The target is peptide-methionine (R)-S-oxide reductase.

Target sequence: MSGKDQVMDQEAARRSEEEWRHCLLPQAYRVLREHGTERPGSSPLNGEKRAGTYHCAGCGAPLFDSVTKFESGTGWPSFFRPVEGAVATTTDRAHGMVRTEVHCASCHGHLGHVFPDGPPPTGMRFCMNGVALRFEPAPDQPAG

Starting nanobody, numbered sequentially along the chain: EVQLVESGGGLVQAGGSLRLSCVASGITLELTITAWYRQPPGNERDWVATIFGDKTNYADSVKGRFTVSRDNAKNTLYLQMNSLEPEDTATYYCWDFTHQIWGQGTLVTVSS

Backbone model:
Amino acid sequence: MSGKDQVMDQEAARRSEEEWRHCLLPQAYRVLREHGTERPGSSPLNGEKRAGTYHCAGCGAPLFDSVTKFESGTGWPSFFRPVEGAVATTTDRAHGMVRTEVHCASCHGHLGHVFPDGPPPTGMRFCMNGVALRFEPAPDQPAG
Amino acid sequence: EVQLVESGGGLVQAGGSLRLSCVASGITLELTITAWYRQPPGNERDWVATIFGDKTNYADSVKGRFTVSRDNAKNTLYLQMNSLEPEDTATYYCWDFTHQIWGQGTLVTVSS
Repeated sequence: MSGKDQVMDQEAARRSEEEWRHCLLPQAYRVLREHGTERPGSSPLNGEKRAGTYHCAGCGAPLFDSVTKFESGTGWPSFFRPVEGAVATTTDRAHGMVRTEVHCASCHGHLGHVFPDGPPPTGMRFCMNGVALRFEPAPDQPAG
Repeated sequence: EVQLVESGGGLVQAGGSLRLSCVASGITLELTITAWYRQPPGNERDWVATIFGDKTNYADSVKGRFTVSRDNAKNTLYLQMNSLEPEDTATYYCWDFTHQIWGQGTLVTVSS
């Protein structure tokens, strides 16, 4: 699949786990479908500074605009606001800890977690696994 | 069905205090990220404070003066505002991240 030109896949929500395993790279499958977490510092998107849009690596839906990206010091790509309606959440309560899981609203692929320790204008930090994202540079940016 | 209703606004002298309330229905505040925002006259909404579980976060302009808290039994969010300044004059809104829902707002006017 060409990540740069991929149109949003409107049938992704009905895809079986076998179909997902076939069409995703193993690391992306582990995160999007099996709720894995990539190692901190491992994503090249940590250093991505170009203007553009971060899409779901599973279904292609736009999730974050580069203007909301910030350096959190955590080693994961971090954003203070998603594209409106692009993500949904599940609250998980385990062993006395409450976390807010974030997933793609379109294909339900796991993306990461959101925390209330982020910067203005939202005070939120969307801490995303880079393998779950595909970056599309703005039209006047070199593809690389 | 999901509703947030703010109250407690009013006129207060500089240096004074107010406590704002936000009563929620249709959601459980303990299980969601909620926040206070404010809109000064003629300006855009500005973030004030965020709360989730026991964690809180504040804009620099209000740190040390404002405290956000939640009463789970009443499903109510509070904003305690101390040492108020004229620059704090605004309509204050509570906001729920999960449903992207705003309350109607409550006006705070701080006179010099």

Every structure and binding outcome here comes from computation rather than experiment.

## Design 1

Q: Does H99K, in the binder's CDR3, weaken predicted binding?

A: No, predicted binding looks about the same. Neither histidine nor lysine makes steady contact with the target, so the added positive charge apparently has nothing to act on. The starting design remains the reference, the best so far, on which each replacement is made.

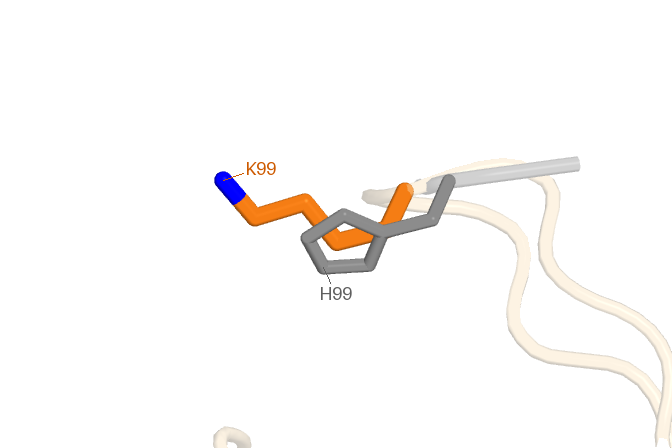
H99K, with no target residue near enough to draw; close-ups show old side chains in gray, new ones in orange and target residues in blue. In every panel, a dashed line is a polar contact in that particular model; only those that persist from model to model count as bonds in the text.

## Design 2

Q: Would I33S, in CDR1, leave the binder binding any differently from the reference?

A: Yes, it is predicted to bind far more weakly. Binder I33 rests against the target's V114 and M124, both hydrophobic, and with serine the model finds no reliable pose. A small polar side chain probably leaves this greasy patch uncovered. I33 stays.

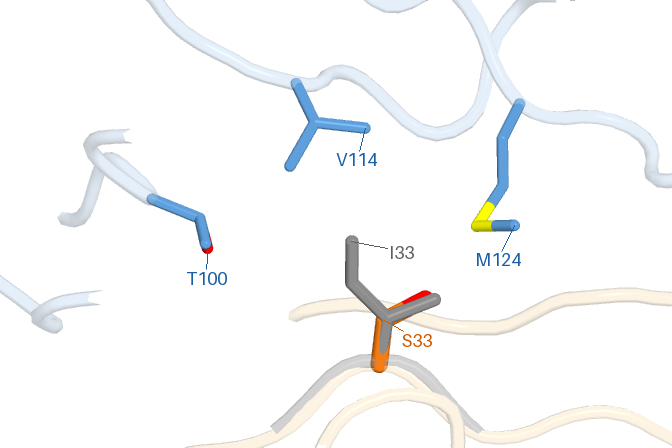
I33S laid onto the reference pose, with target T100, V114 and M124.

## Design 3

Q: May I ask whether K55H, in CDR2, reduces the binder's hold on the target?

A: Yes, the predicted hold is greatly reduced. Binder K55 only grazes the target's P116, yet the histidine version cannot be placed with confidence. So slight a contact does not explain so large a loss. K55 is kept.

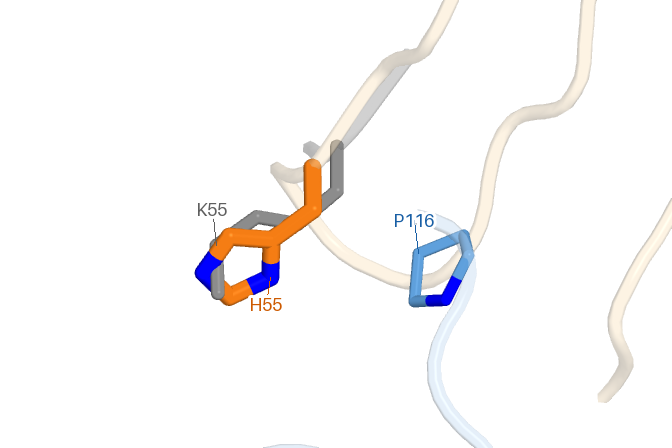
K55H beside target P116.

## Design 4

Q: Does I33L+F52S+F97Y+T98L, spanning all the CDRs, weaken binding?

A: Yes, the prediction is far weaker. In the reference, binder I33 meets target V114 and M124, and binder F52 lies against target V98, R99, T100 and P116. Binder F97 covers target T89, M124 and F126, while binder T98 brushes target T89. No dependable pose survives the combined change, and no single replacement can be blamed. None is kept.

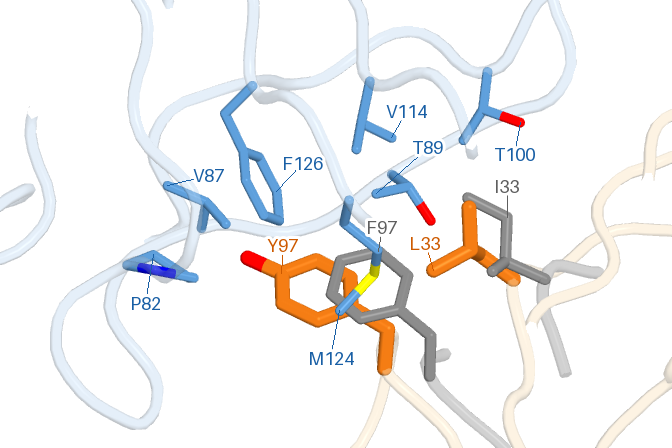
F97Y and I33L, with target residues including T89, V114, M124 and F126.

## Design 5

Q: Would N57W, in CDR2, make binding differ from the reference?

A: Yes, computed binding is much weaker. Binder N57 hydrogen-bonds to the backbone of target P116, G118 and G123, and also rests on P116. With tryptophan, no convincing complex emerges. A compact amide can both donate and accept hydrogen bonds within this loop, an arrangement a bulky indole probably cannot copy. N57 stays.

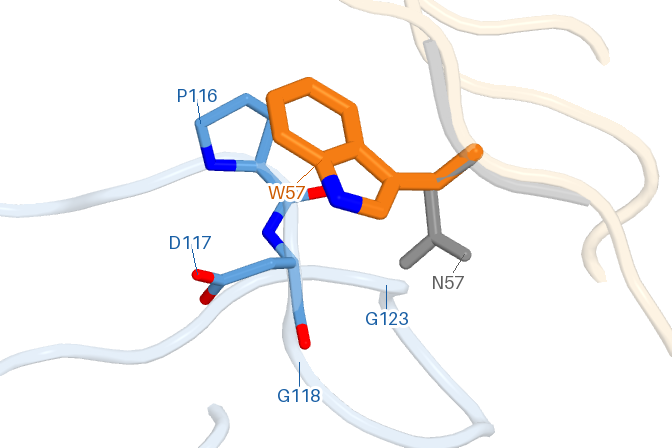
N57W laid onto the reference pose, with target P116, D117, G118 and G123.

## Design 6

Q: If you don't mind my asking, does N57L loosen the binder's hold?

A: Yes, the modelled hold is far looser. Leucine is close to asparagine in size, but its side chain cannot hydrogen-bond to the target backbone at P116, G118 or G123, and the pose again becomes uncertain. This suggests that the position needs polar groups as well as a suitable size. The reference stands.

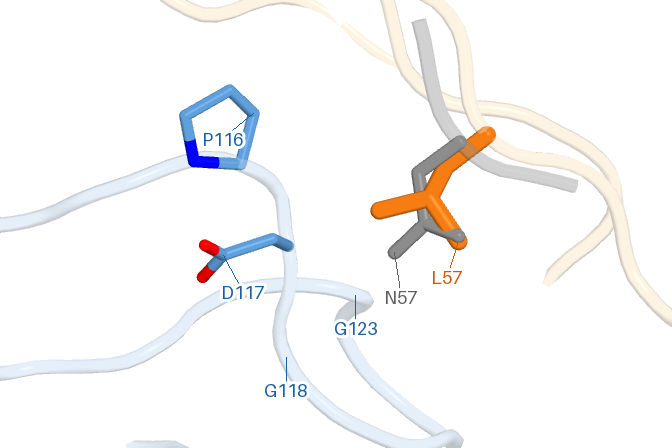
N57L near target P116, D117, G118 and G123.

## Design 7

Q: Does F97V, in CDR3, weaken binding?

A: No, it strengthens predicted binding. Phenylalanine touches target T89, M124 and F126, whereas valine keeps only M124. Elsewhere, binder I33 gains contact with target F115 and P116, and binder T50 loses its hydrogen bond to the target's T122 backbone. The smaller hydrophobic side chain may let CDR1 settle more closely. This design becomes the reference.

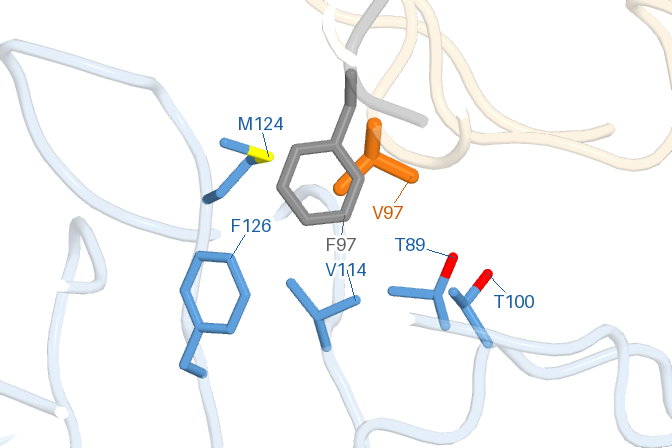
F97V with target T89, T100, V114, M124 and F126.

## Design 8

Q: Would Q100N, in CDR3, leave the binder binding any differently?

A: Yes, far more weakly in the prediction. Binder Q100 has only a glancing contact with target V87, yet shortening it by one carbon leaves no trustworthy pose. The contacts offer no clear reason. Q100 is retained.

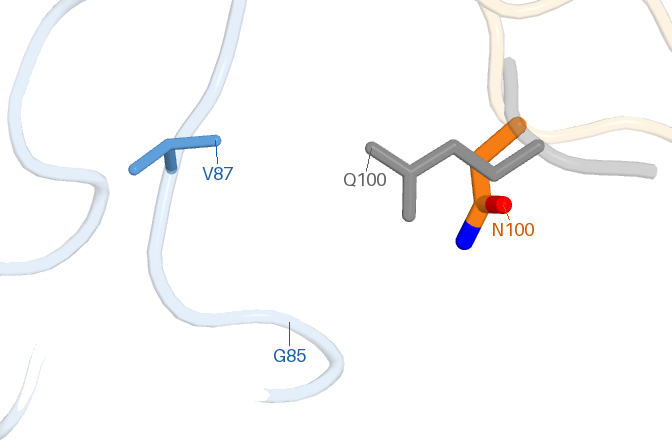
Q100N laid onto the reference pose, with target G85 and V87.

## Design 9

Q: Might I ask whether F52V, in CDR2, reduces the hold on the target?

A: Yes, the expected hold drops sharply. Binder F52 spans target V98, R99 and P116, while valine meets target T100 and P116. Binder I33 loses target F115 and P116. Gains elsewhere, including binder T50's restored bond to target T122 and binder Q100's contact with target E84, do not compensate. With these neighbours, the ring's reach seems to matter, and F52 stays.

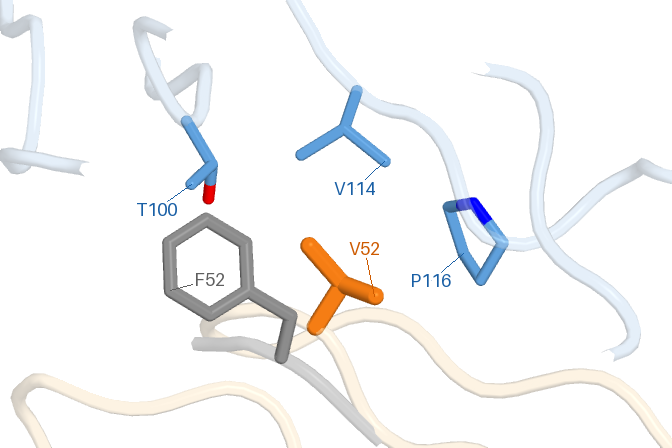
F52V with target T100, V114 and P116, the old binder laid onto the new pose.

## Design 10

Q: Does N57W weaken binding now that the binder carries V97?

A: Yes, predicted binding is far weaker. This time there is a pose, in which tryptophan lies on target P116 without asparagine's backbone bonds. Binder Y37 and W47 form new hydrogen bonds to the target loop, but W47 loses its packing against target P120 and P121, and binder I33 loses target F115. Bulk seems a poor substitute for the amide, so N57 remains.

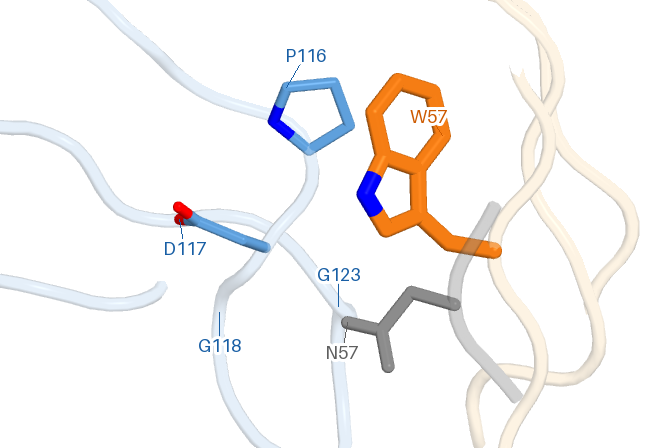
N57W beside target P116, D117, G118 and G123.

## Design 11

Q: Would F52S alone make binding differ from the reference?

A: Yes, it is computed to be much weaker. Serine keeps contact with target P116 but gives up target V98 and R99, and a new backbone hydrogen bond from binder L31 to target T91 does not offset the loss. As with valine, shrinking this side chain alone appears to sacrifice useful surface. The replacement is dropped.

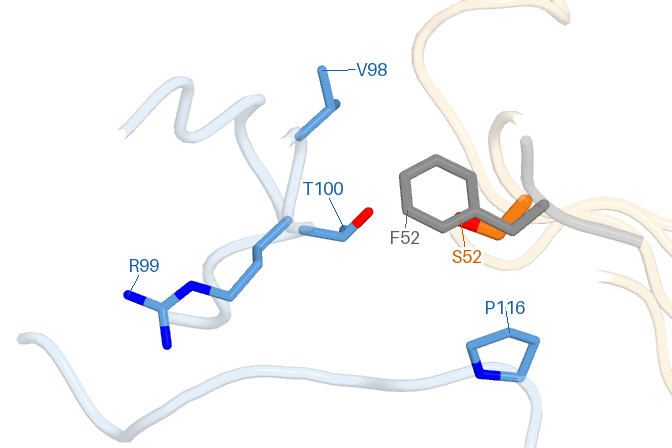
F52S with target V98, R99, T100 and P116.

## Design 12

Q: I hope you don't mind my asking, but does L31F+F52L+W95Y+V97I reduce the binder's hold?

A: Yes, the predicted hold is reduced. Binder L31 skims target T91, R93 and V98, whereas F31 finds no steady partner. Binder L52 merely brushes target T100 and V114, Y95 loses tryptophan's contact with target M124, and I97 keeps M124. Binder Y37 and T50 gain bonds to the target backbone, but binder I33 loses target P116. Thinner packing overall may be responsible, though no replacement is isolated. The reference is unchanged.

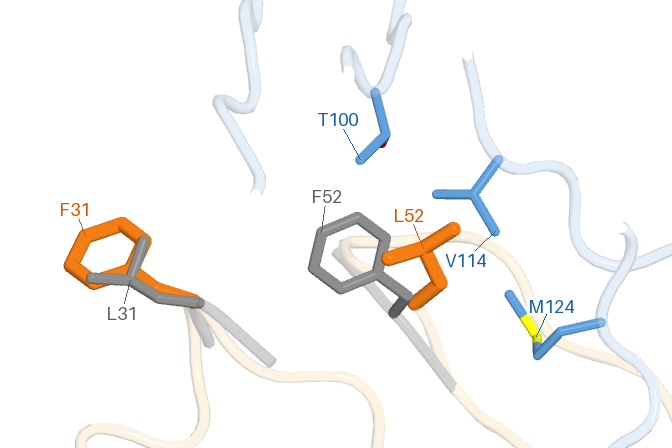
F52L and L31F with target T100, V114 and M124, the old binder laid onto the new pose.

## Design 13

Q: Does N57D weaken binding?

A: Yes, severely in the model, which yields no reliable pose. Aspartate has nearly the same shape as asparagine, but it is negatively charged and its side chain cannot donate hydrogen bonds. It probably cannot satisfy the backbone carbonyls around target P116, G118 and G123. N57 is kept.

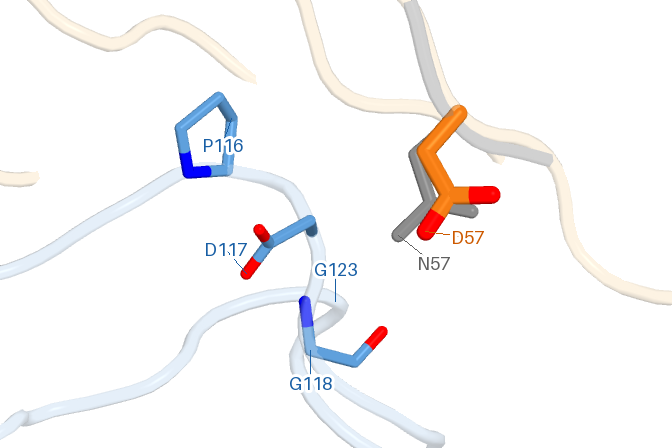
N57D laid onto the reference pose, with target P116, D117, G118 and G123.

## Design 14

Q: Would F52V+K55M+T98L+Q100N leave the binder binding any differently from the reference?

A: Yes, it is predicted to bind more strongly, and the pose shifts. Binder V52 sits against target T100, V114 and P116, and M55 packs against the P116 that lysine only grazed. Binder L98, replacing a threonine that brushed target T89, meets target F126 and forms a backbone-to-backbone hydrogen bond with target G85. Binder N100 rests on target E84.

Elsewhere, binder I33 trades target F115 and P116 for F126, and binder T50 leaves P116. Binder L31 and Y37 gain hydrogen bonds to target T89 and P121, respectively.

F52V and Q100N each fare very poorly alone, so their effect seems to depend on their surroundings. No single replacement earns the credit, and all four enter the new reference.

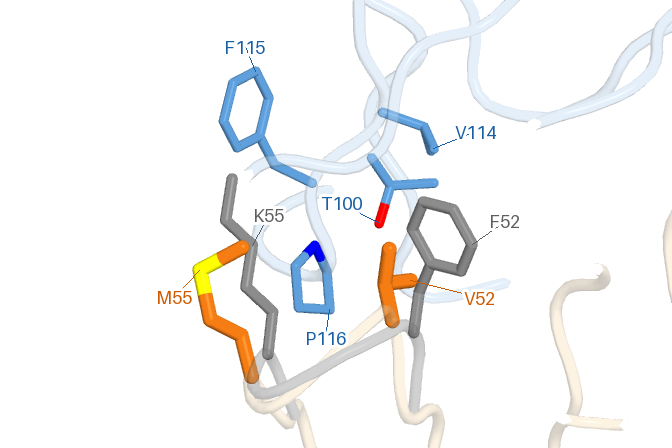
F52V and K55M with target T100, V114, F115 and P116, the old binder laid onto the new pose.

## Design 15

Q: May I ask whether I33K reduces the hold on the target?

A: Yes, the computed hold is far weaker. Binder I33 now nestles among target V114, M124 and F126, and lysine leaves the complex without a credible pose. Burying a charge among these nonpolar side chains is likely to be costly. I33 stays.

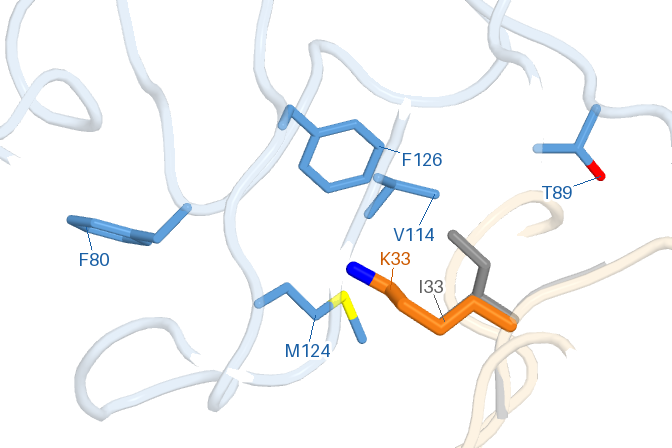
I33K laid onto the reference pose, with target F80, T89, V114, M124 and F126.

## Design 16

Q: Does I33L weaken binding?

A: No, it strengthens binding in the prediction. Leucine keeps target V114, M124 and F126 and adds target T89. It is as nonpolar as isoleucine but branches farther from the backbone, which may fit this patch better. Its presence in design 4 evidently says little about its effect alone in this pose. This design becomes the reference.

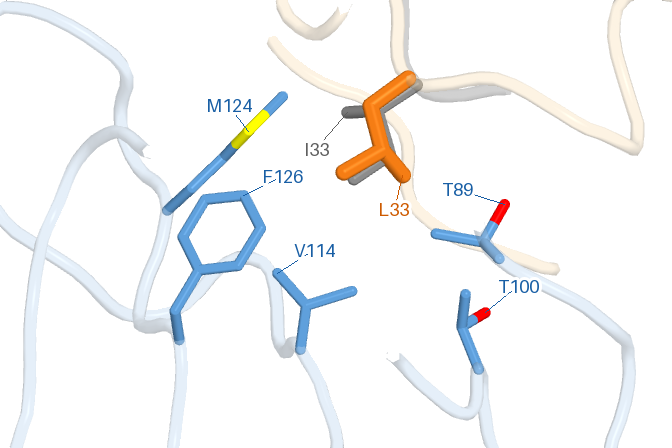
I33L with target T89, T100, V114, M124 and F126.

## Design 17

Q: Would G53T, in CDR2, make binding differ from the reference?

A: No, predicted binding is essentially the same. Binder G53 lies just within reach of target T100, while threonine hydrogen-bonds to it and leans on target V98. These added contacts bring no clear gain, perhaps because they are offset by the cost of shedding water or constraining the loop. G53 is retained.

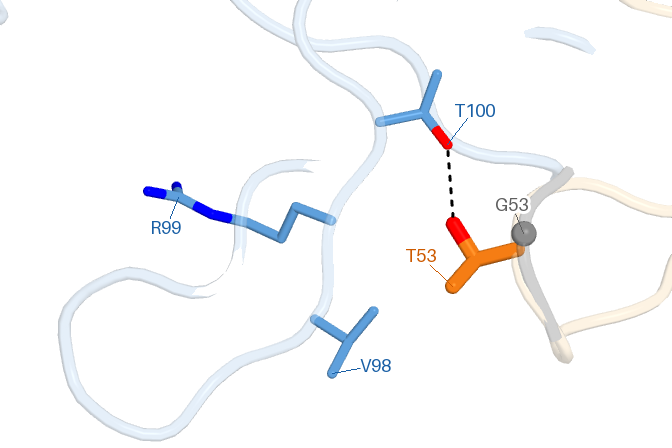
G53T with target V98, R99 and T100.

## What the target wants

The best overall is design 16, carrying I33L+F52V+K55M+F97V+T98L+Q100N. Its modelled interface is confident, and its predicted binding is far better than the starting design's.

Final sequence: EVQLVESGGGLVQAGGSLRLSCVASGITLELTLTAWYRQPPGNERDWVATIVGDMTNYADSVKGRFTVSRDNAKNTLYLQMNSLEPEDTATYYCWDVLHNIWGQGTLVTVSS

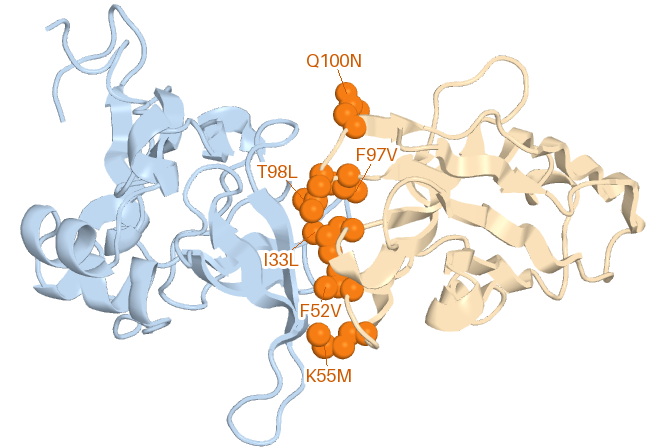
The final complex, with the target pale blue, the binder pale orange and side chains that differ from the start as orange spheres.

The predictions favor nonpolar cover for the target's V114, M124 and F126. Leucine does best among the residues tried at binder position 33, while serine and lysine are to be avoided. Valine is preferred to phenylalanine at binder position 97, and binder L98 adds contact with target F126.

They also favor hydrogen bonds to the backbone of the target loop from P116 to G123. Binder position 57 needs asparagine's neutral amide, with tryptophan, leucine and aspartate all faring far worse. Binder Y37, W47 and T50 bond to the same loop, though they are never varied.

Binder V52, M55, L98 and N100 are favored as a set, stretching from target P116 to R81 and E84. Avoid shrinking binder position 52 or 100 in isolation, or placing histidine at 55. The replacements tried at binder positions 53 and 99 make little predicted difference.